Mutating an antibody Fv against ribonuclease VapC

How does an antibody grip a surface that is part oily and part charged? The site considered here, on ribonuclease VapC from Hyphomicrobiales, is mostly helical and mixes hydrophobic side chains with acidic and other polar ones. Burying the hydrophobic groups is generally favorable, while burying a charge costs energy unless it finds a partner.

Target sequence: MIVLDTNVVSELQGRLHSDRILLWLDGFAVETIFLTTITVGEIRFGLELLADGKRKAALIVQLEAIEAEFSGRVLGFSSSAAHQYGIVSARRHKVGRRMETKNAMIAAICLTHGATLATRNTKDFEGLDLKLINPFEDG

Starting Fv: VH: EVQLVESGGGLVQPGGSLRLSCAASGFTISNYFMHWVRQAPGKGLEWVASINAKSGSTYYADSVKGRFTISADTSKNTAYLQMNSLRAEDTAVYYCARNGRFGRYLYWGQGTLVTVSS VL: DIQMTQSPSSLSASVGDRVTITCRASQSVGNYLAWYQQKPGKAPKLLIYSASILQSGVPSRFSGSRSGTDFTLTISSLQPEDFATYYCQQSYSAALTFGQGTKVEIK

All structures and binding outcomes here are computed, and none is measured. Each step mutates the best design so far, the incumbent, and is compared with it. Binder residues are marked heavy or light and numbered sequentially along each chain; unmarked residues belong to the target.

1. Does light Gln27Asn + Ile53Thr improve binding? No, a regression is predicted. The mutations shorten an amide in CDR-L1 and make a CDR-L2 side chain more polar. Neither the starting design nor the variant settles reliably on the target, so contacts offer no explanation.

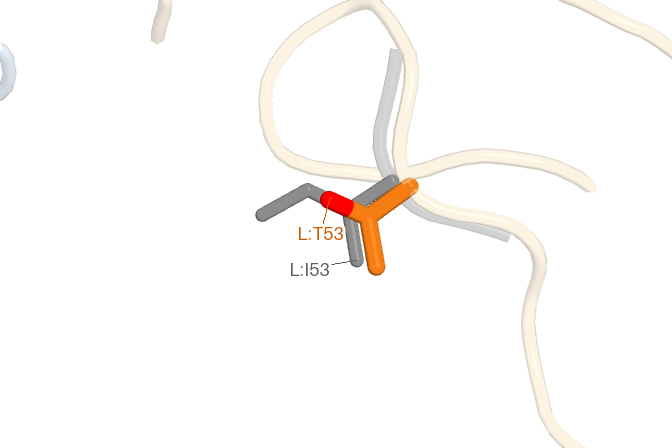
Light Ile53Thr, with the old binder overlaid on the new pose and no target residue near enough to draw; close-ups show old side chains in gray, new ones in orange and target residues in blue. Each close-up shows one of several predicted models, with close polar atoms joined by dashes; the text goes by what most predictions agree on, which may be fewer bonds.

2. Is heavy Asn52Phe + Tyr59Ile worth making? Probably not; binding is predicted to fall. CDR-H2 gains one aromatic ring and loses another, but with the pose still uncertain, neither mutation can be singled out.

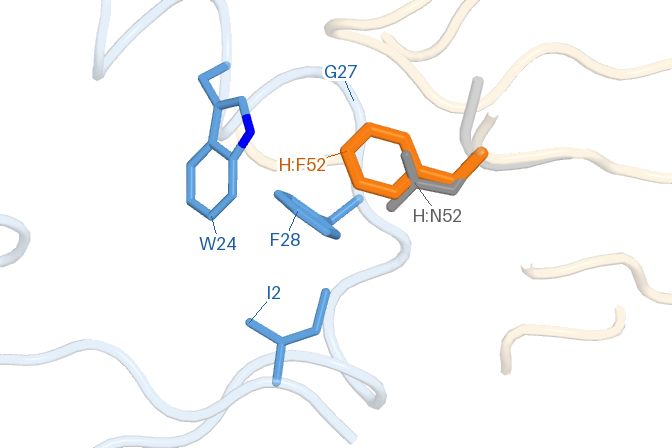
Heavy Asn52Phe near target Ile2, Trp24, Gly27 and Phe28, with the old binder overlaid on the new pose.

3. What is the verdict on light Ser93Leu? Neutral, by prediction. A larger, oilier side chain in CDR-L3 leaves the binder's placement unresolved, and the starting design stays.

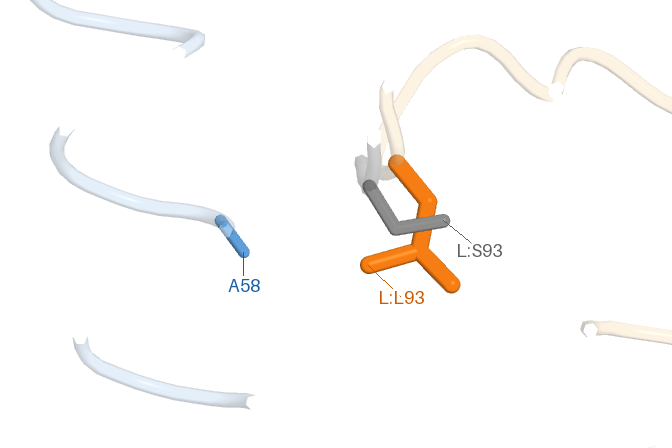
Light Ser93Leu beside target Ala58.

4. Does heavy Tyr32Phe weaken or strengthen the grip? It is predicted to weaken it. This CDR-H1 ring loses only its hydroxyl, though without a dependable pose no partner for that group can be named.

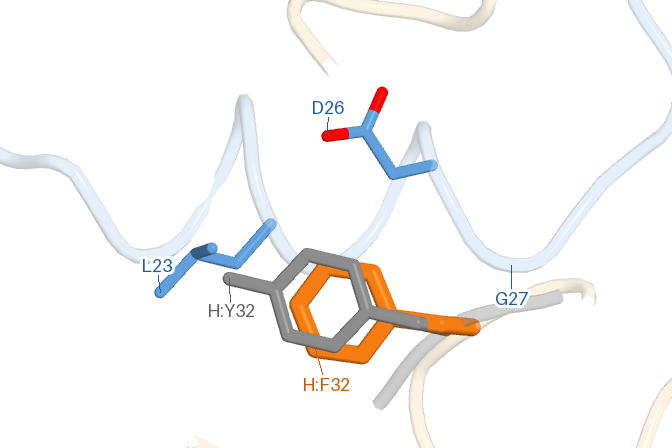
Heavy Tyr32Phe near target Leu23, Asp26 and Gly27, with the old binder overlaid on the new pose.

5. If heavy Tyr59Leu + light Gly30Ser were the only difference from the incumbent, would binding remain the same? No, it is expected to decrease. CDR-H2 gives up a ring and CDR-L1 a flexible glycine. The docking remains too uncertain to say which matters.

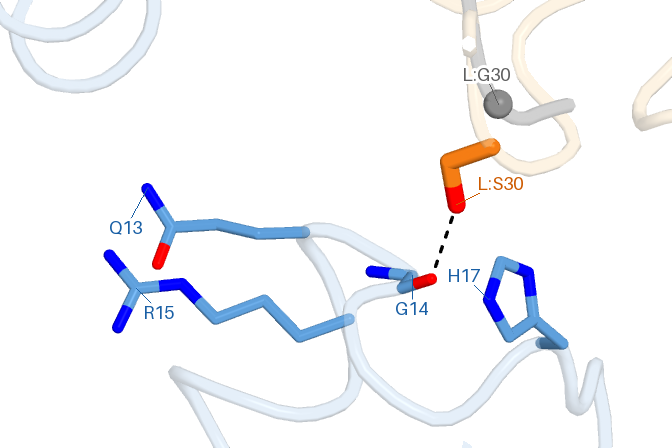
Light Gly30Ser near target Gln13, Gly14, Arg15 and His17.

6. Is heavy Arg104Lys an improvement? No, the prediction is a regression. Lysine keeps the charge in CDR-H3 but lacks arginine's flat, hydrogen-bond-rich tip. That might matter, but there are no trustworthy contacts to confirm it.

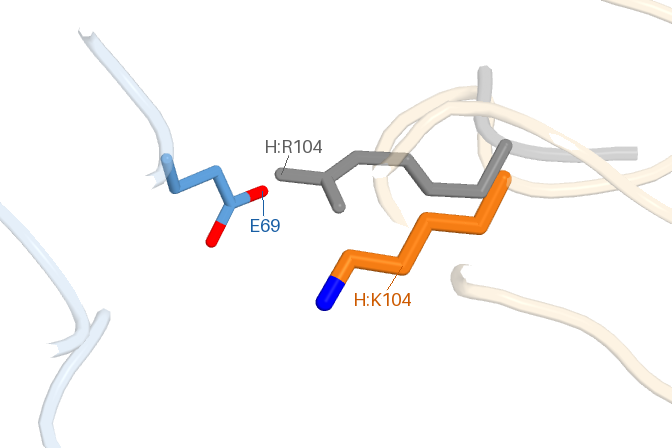
Heavy Arg104Lys near target Glu69, with the old binder overlaid on the new pose.

7. Would light Asn31Tyr be worthwhile? Probably, yes; a gain in binding is predicted. The Fv now takes up a well-defined pose, with the new CDR-L1 ring resting against target His17. A broad aromatic face plausibly offers the histidine more than a small amide can. This variant becomes the incumbent.

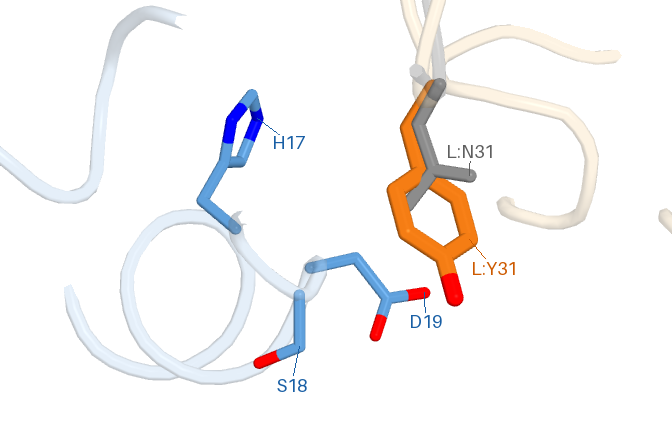
Light Asn31Tyr with target His17, Ser18 and Asp19.

8. How does light Tyr32Thr fare? It is predicted to be strongly detrimental. In the incumbent, this CDR-L1 tyrosine lies against target Gln13 and Gln62 and hydrogen-bonds to Gln62 and the Leu12 backbone. With threonine the pose is no longer reliable, probably because so short a side chain cannot fill the space.

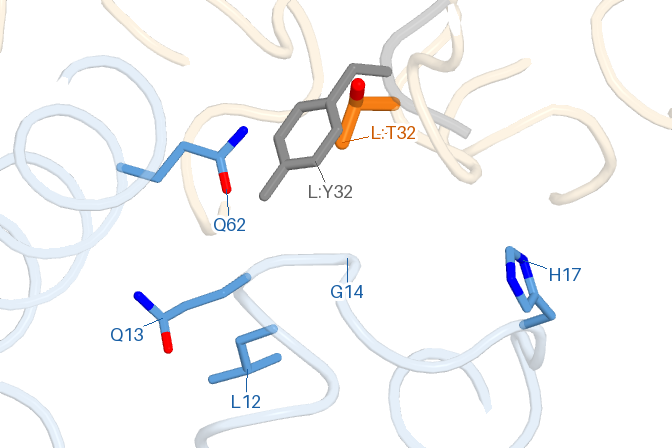
Light Tyr32Thr among target Leu12, Gln13, Gly14, His17 and Gln62.

9. Does heavy Tyr59Phe + Phe102Asp loosen or tighten the hold? It loosens it greatly, by prediction. Heavy Tyr59 ordinarily touches target Val61 and hydrogen-bonds to Glu64. Heavy Phe102, in CDR-H3, nestles among Leu12, Leu22, Leu25, Glu69 and Phe70, its backbone bonding to Glu69. The variant has no settled pose. A carboxylate in that oily, acid-edged patch is the likelier culprit, but the pairing prevents a firm assignment.

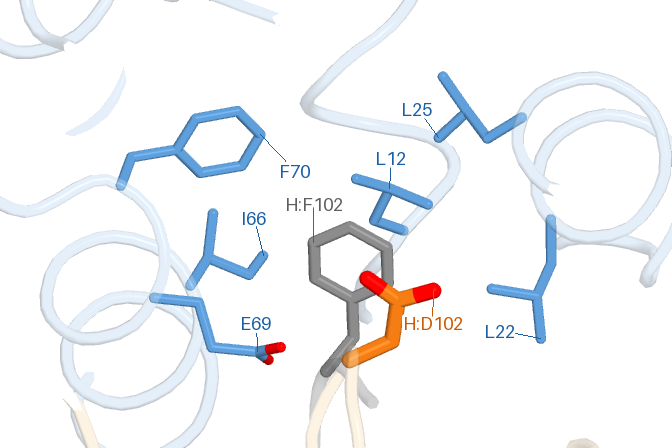
Heavy Phe102Asp, overlaid on the earlier design's pose, among target Leu12, Leu22, Leu25, Ile66, Glu69 and Phe70.

10. With light Tyr32Phe alone, would binding stay the same? Yes, it is expected to stay about the same. The hydrogen bonds to target Leu12 and Gln62 go, but the ring still meets Gln13 and Gln62 and now touches Gly14. Elsewhere, heavy Asn31 loses its bond to Ser71, and heavy Phe102 its contact with Leu22. Set beside threonine, this suggests that the ring matters more than the hydroxyl. The incumbent keeps its tyrosine.

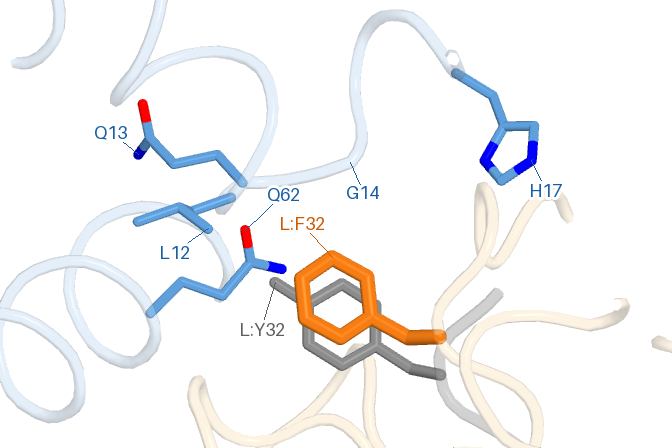
Light Tyr32Phe among target Leu12, Gln13, Gly14, His17 and Gln62.

11. Does heavy Phe102Lys make a better binder? No, a large regression is predicted. The ring's contacts with the target's leucines and Phe70 give way to an uncertain pose, even though lysine could in principle pair with Glu69. Both charges have now been tried here, and the patch appears to need hydrophobic bulk.

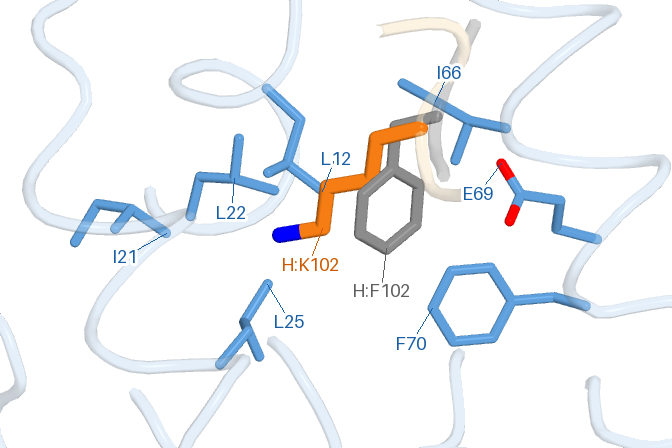
Heavy Phe102Lys, overlaid on the earlier design's pose, among target Leu12, Ile21, Leu22, Leu25, Ile66, Glu69 and Phe70.

12. Is heavy Arg101His worth adopting? Probably not; binding is predicted to fall sharply. This CDR-H3 arginine lies along target Leu25 and Asp26, hydrogen-bonding to the backbone of the first and forming a salt bridge with the second. Histidine, shorter and mostly uncharged, presumably cannot do the same, and the pose becomes doubtful.

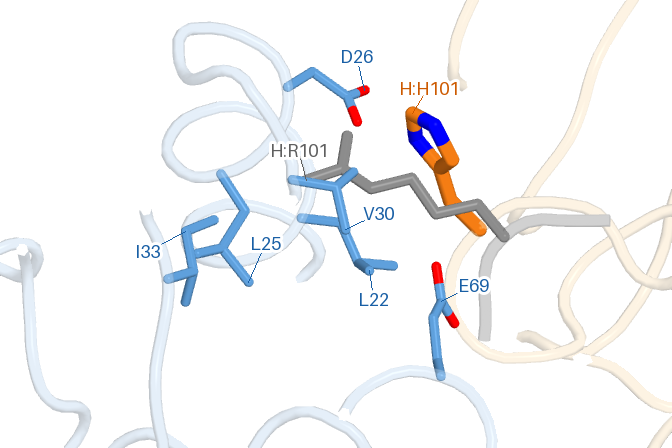
Heavy Arg101His with target Leu22, Leu25, Asp26, Val30, Ile33 and Glu69.

13. What is the verdict on heavy Asn52Thr + light Tyr32Phe? Strongly detrimental, by prediction. Heavy Asn52 only grazes target Glu64, while light Tyr32 bonds to Leu12 and Gln62, and the variant cannot be placed reliably. Since the light mutation is neutral alone, suspicion falls on the threonine or the combination. The asparagine's faint contact does not explain so large a loss.

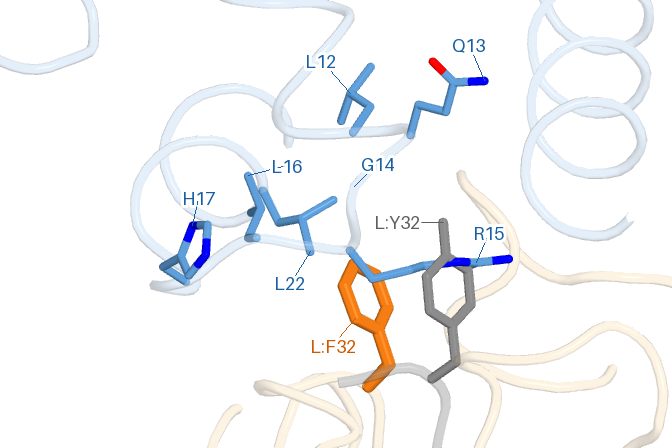
Light Tyr32Phe near target Leu12, Gln13, Gly14, Arg15, Leu16, His17 and Leu22.

14. Does light Ile53His + Ala94Ser weaken or strengthen the grip? The model says it weakens it. In CDR-L2, isoleucine covers target Leu22 and Leu23; histidine keeps Leu23 and gains a hydrogen bond to Asp19, but lets go of Leu22. In CDR-L3, serine touches Val61 as alanine does. Both mutations put polar groups against oily ones, which may outweigh the new bond, though their shares are unknown.

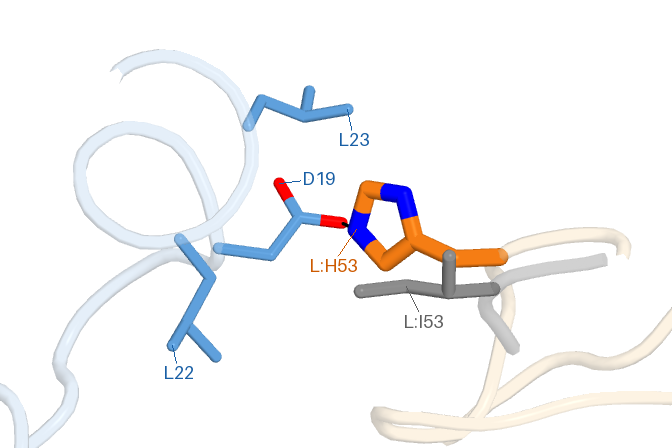
Light Ile53His with target Asp19, Leu22 and Leu23.

15. If heavy Ser57Arg were the only change, would binding hold level? No, it is predicted to increase. The CDR-H2 serine hardly reaches target Glu64, whereas the long, positive arginine forms a salt bridge with it. That seems to outweigh losing the heavy Asn31 bond to Ser71 and the heavy Arg101 packing against Asp26. The mutation joins light Asn31Tyr in the new incumbent.

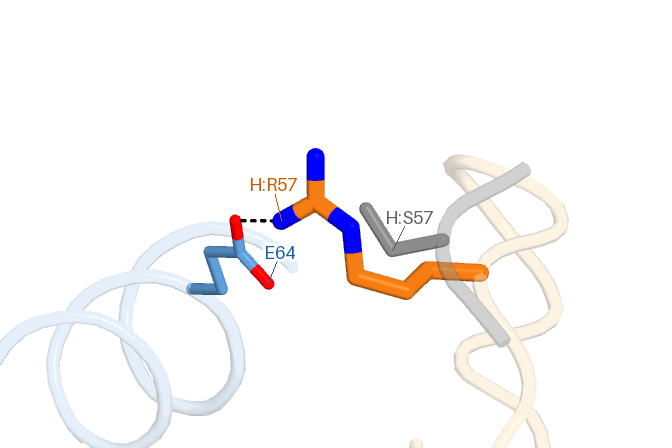
Heavy Ser57Arg beside target Glu64.

16. Does heavy Tyr59Lys improve binding? No, a steep regression is predicted. The tyrosine leans on target Val61, while lysine finds no lasting partner, and heavy Tyr32 also loses touch with Glu69. A flexible, charged chain is probably a poor substitute for a ring against valine, even with acids nearby.

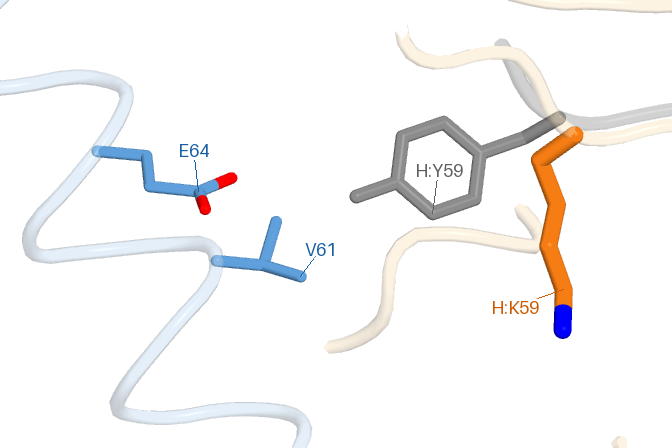
Heavy Tyr59Lys near target Val61 and Glu64.

17. Is heavy Ser55Phe + Gly103Leu worth making? Probably, yes; binding is predicted to rise. In CDR-H2, a serine with no steady partner becomes a ring lying against target Glu64 and Glu67. In CDR-H3, a glycine that just brushes Glu69 becomes a leucine meeting Val61, Gln62 and Ala65. Heavy Lys54 also gains contact with Ala68, heavy Phe102 with Ile66, and heavy Asn99 a hydrogen bond to Glu69. In exchange, heavy Arg101 loses its bond to the Leu25 backbone, light Tyr49 its bond to Asp26, and light Ile53 its contact with Leu22. Fuller coverage of the helix plausibly explains the gain, though neither mutation can be credited alone. Both are kept.

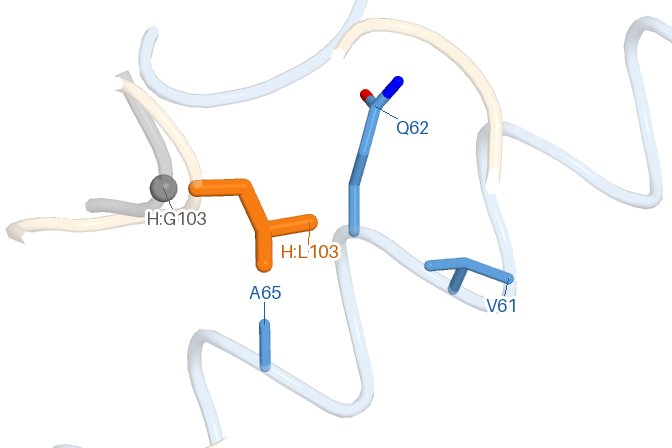
Heavy Gly103Leu with target Val61, Gln62 and Ala65.

The best design overall carries light Asn31Tyr and heavy Ser55Phe + Ser57Arg + Gly103Leu. It has a confidently modelled interface and is predicted to bind far better than the start.

Final Fv: VH: EVQLVESGGGLVQPGGSLRLSCAASGFTISNYFMHWVRQAPGKGLEWVASINAKFGRTYYADSVKGRFTISADTSKNTAYLQMNSLRAEDTAVYYCARNGRFLRYLYWGQGTLVTVSS VL: DIQMTQSPSSLSASVGDRVTITCRASQSVGYYLAWYQQKPGKAPKLLIYSASILQSGVPSRFSGSRSGTDFTLTISSLQPEDFATYYCQQSYSAALTFGQGTKVEIK

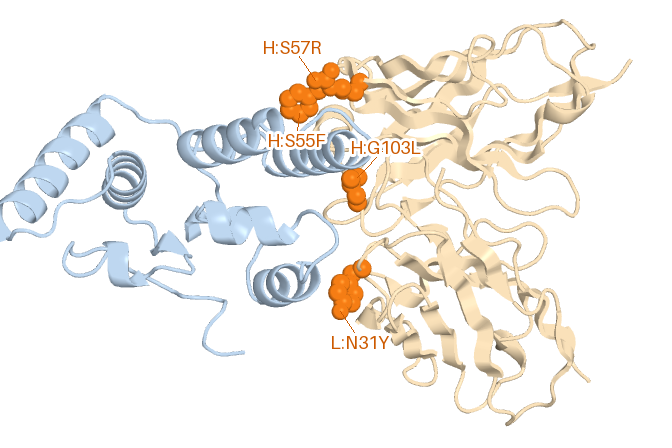
The whole final complex, with the target pale blue, the binder pale orange and side chains that differ from the start as orange spheres.

What does this target want from a binder? The predictions favor a hydrophobic center, with heavy Phe102 among target Leu12, Leu22, Leu25, Ile66 and Phe70, and heavy Phe33, Tyr59 and Leu103 covering the helix around Val61 and Ala65. They favor long, positive side chains at the acids: heavy Arg101 for Asp26 and heavy Arg57 for Glu64, although the latter also sits near the like-charged target Arg44. Heavy Arg104 bonds to the Leu12 backbone, and heavy Phe55 adds cover over Glu64 and Glu67.

On the light chain, they favor an aromatic ring at position 32 against target Gln62, with the hydroxyl optional. Tyrosine is also preferred at light 31, though its His17 contact is absent from the final interface.

They argue against charge at heavy 102, lysine at heavy 59, histidine at heavy 101 and a small side chain at light 32. Less certainly, since the evidence comes from paired mutations, they discourage replacing heavy Asn52 or making light Ile53 and Ala94 polar.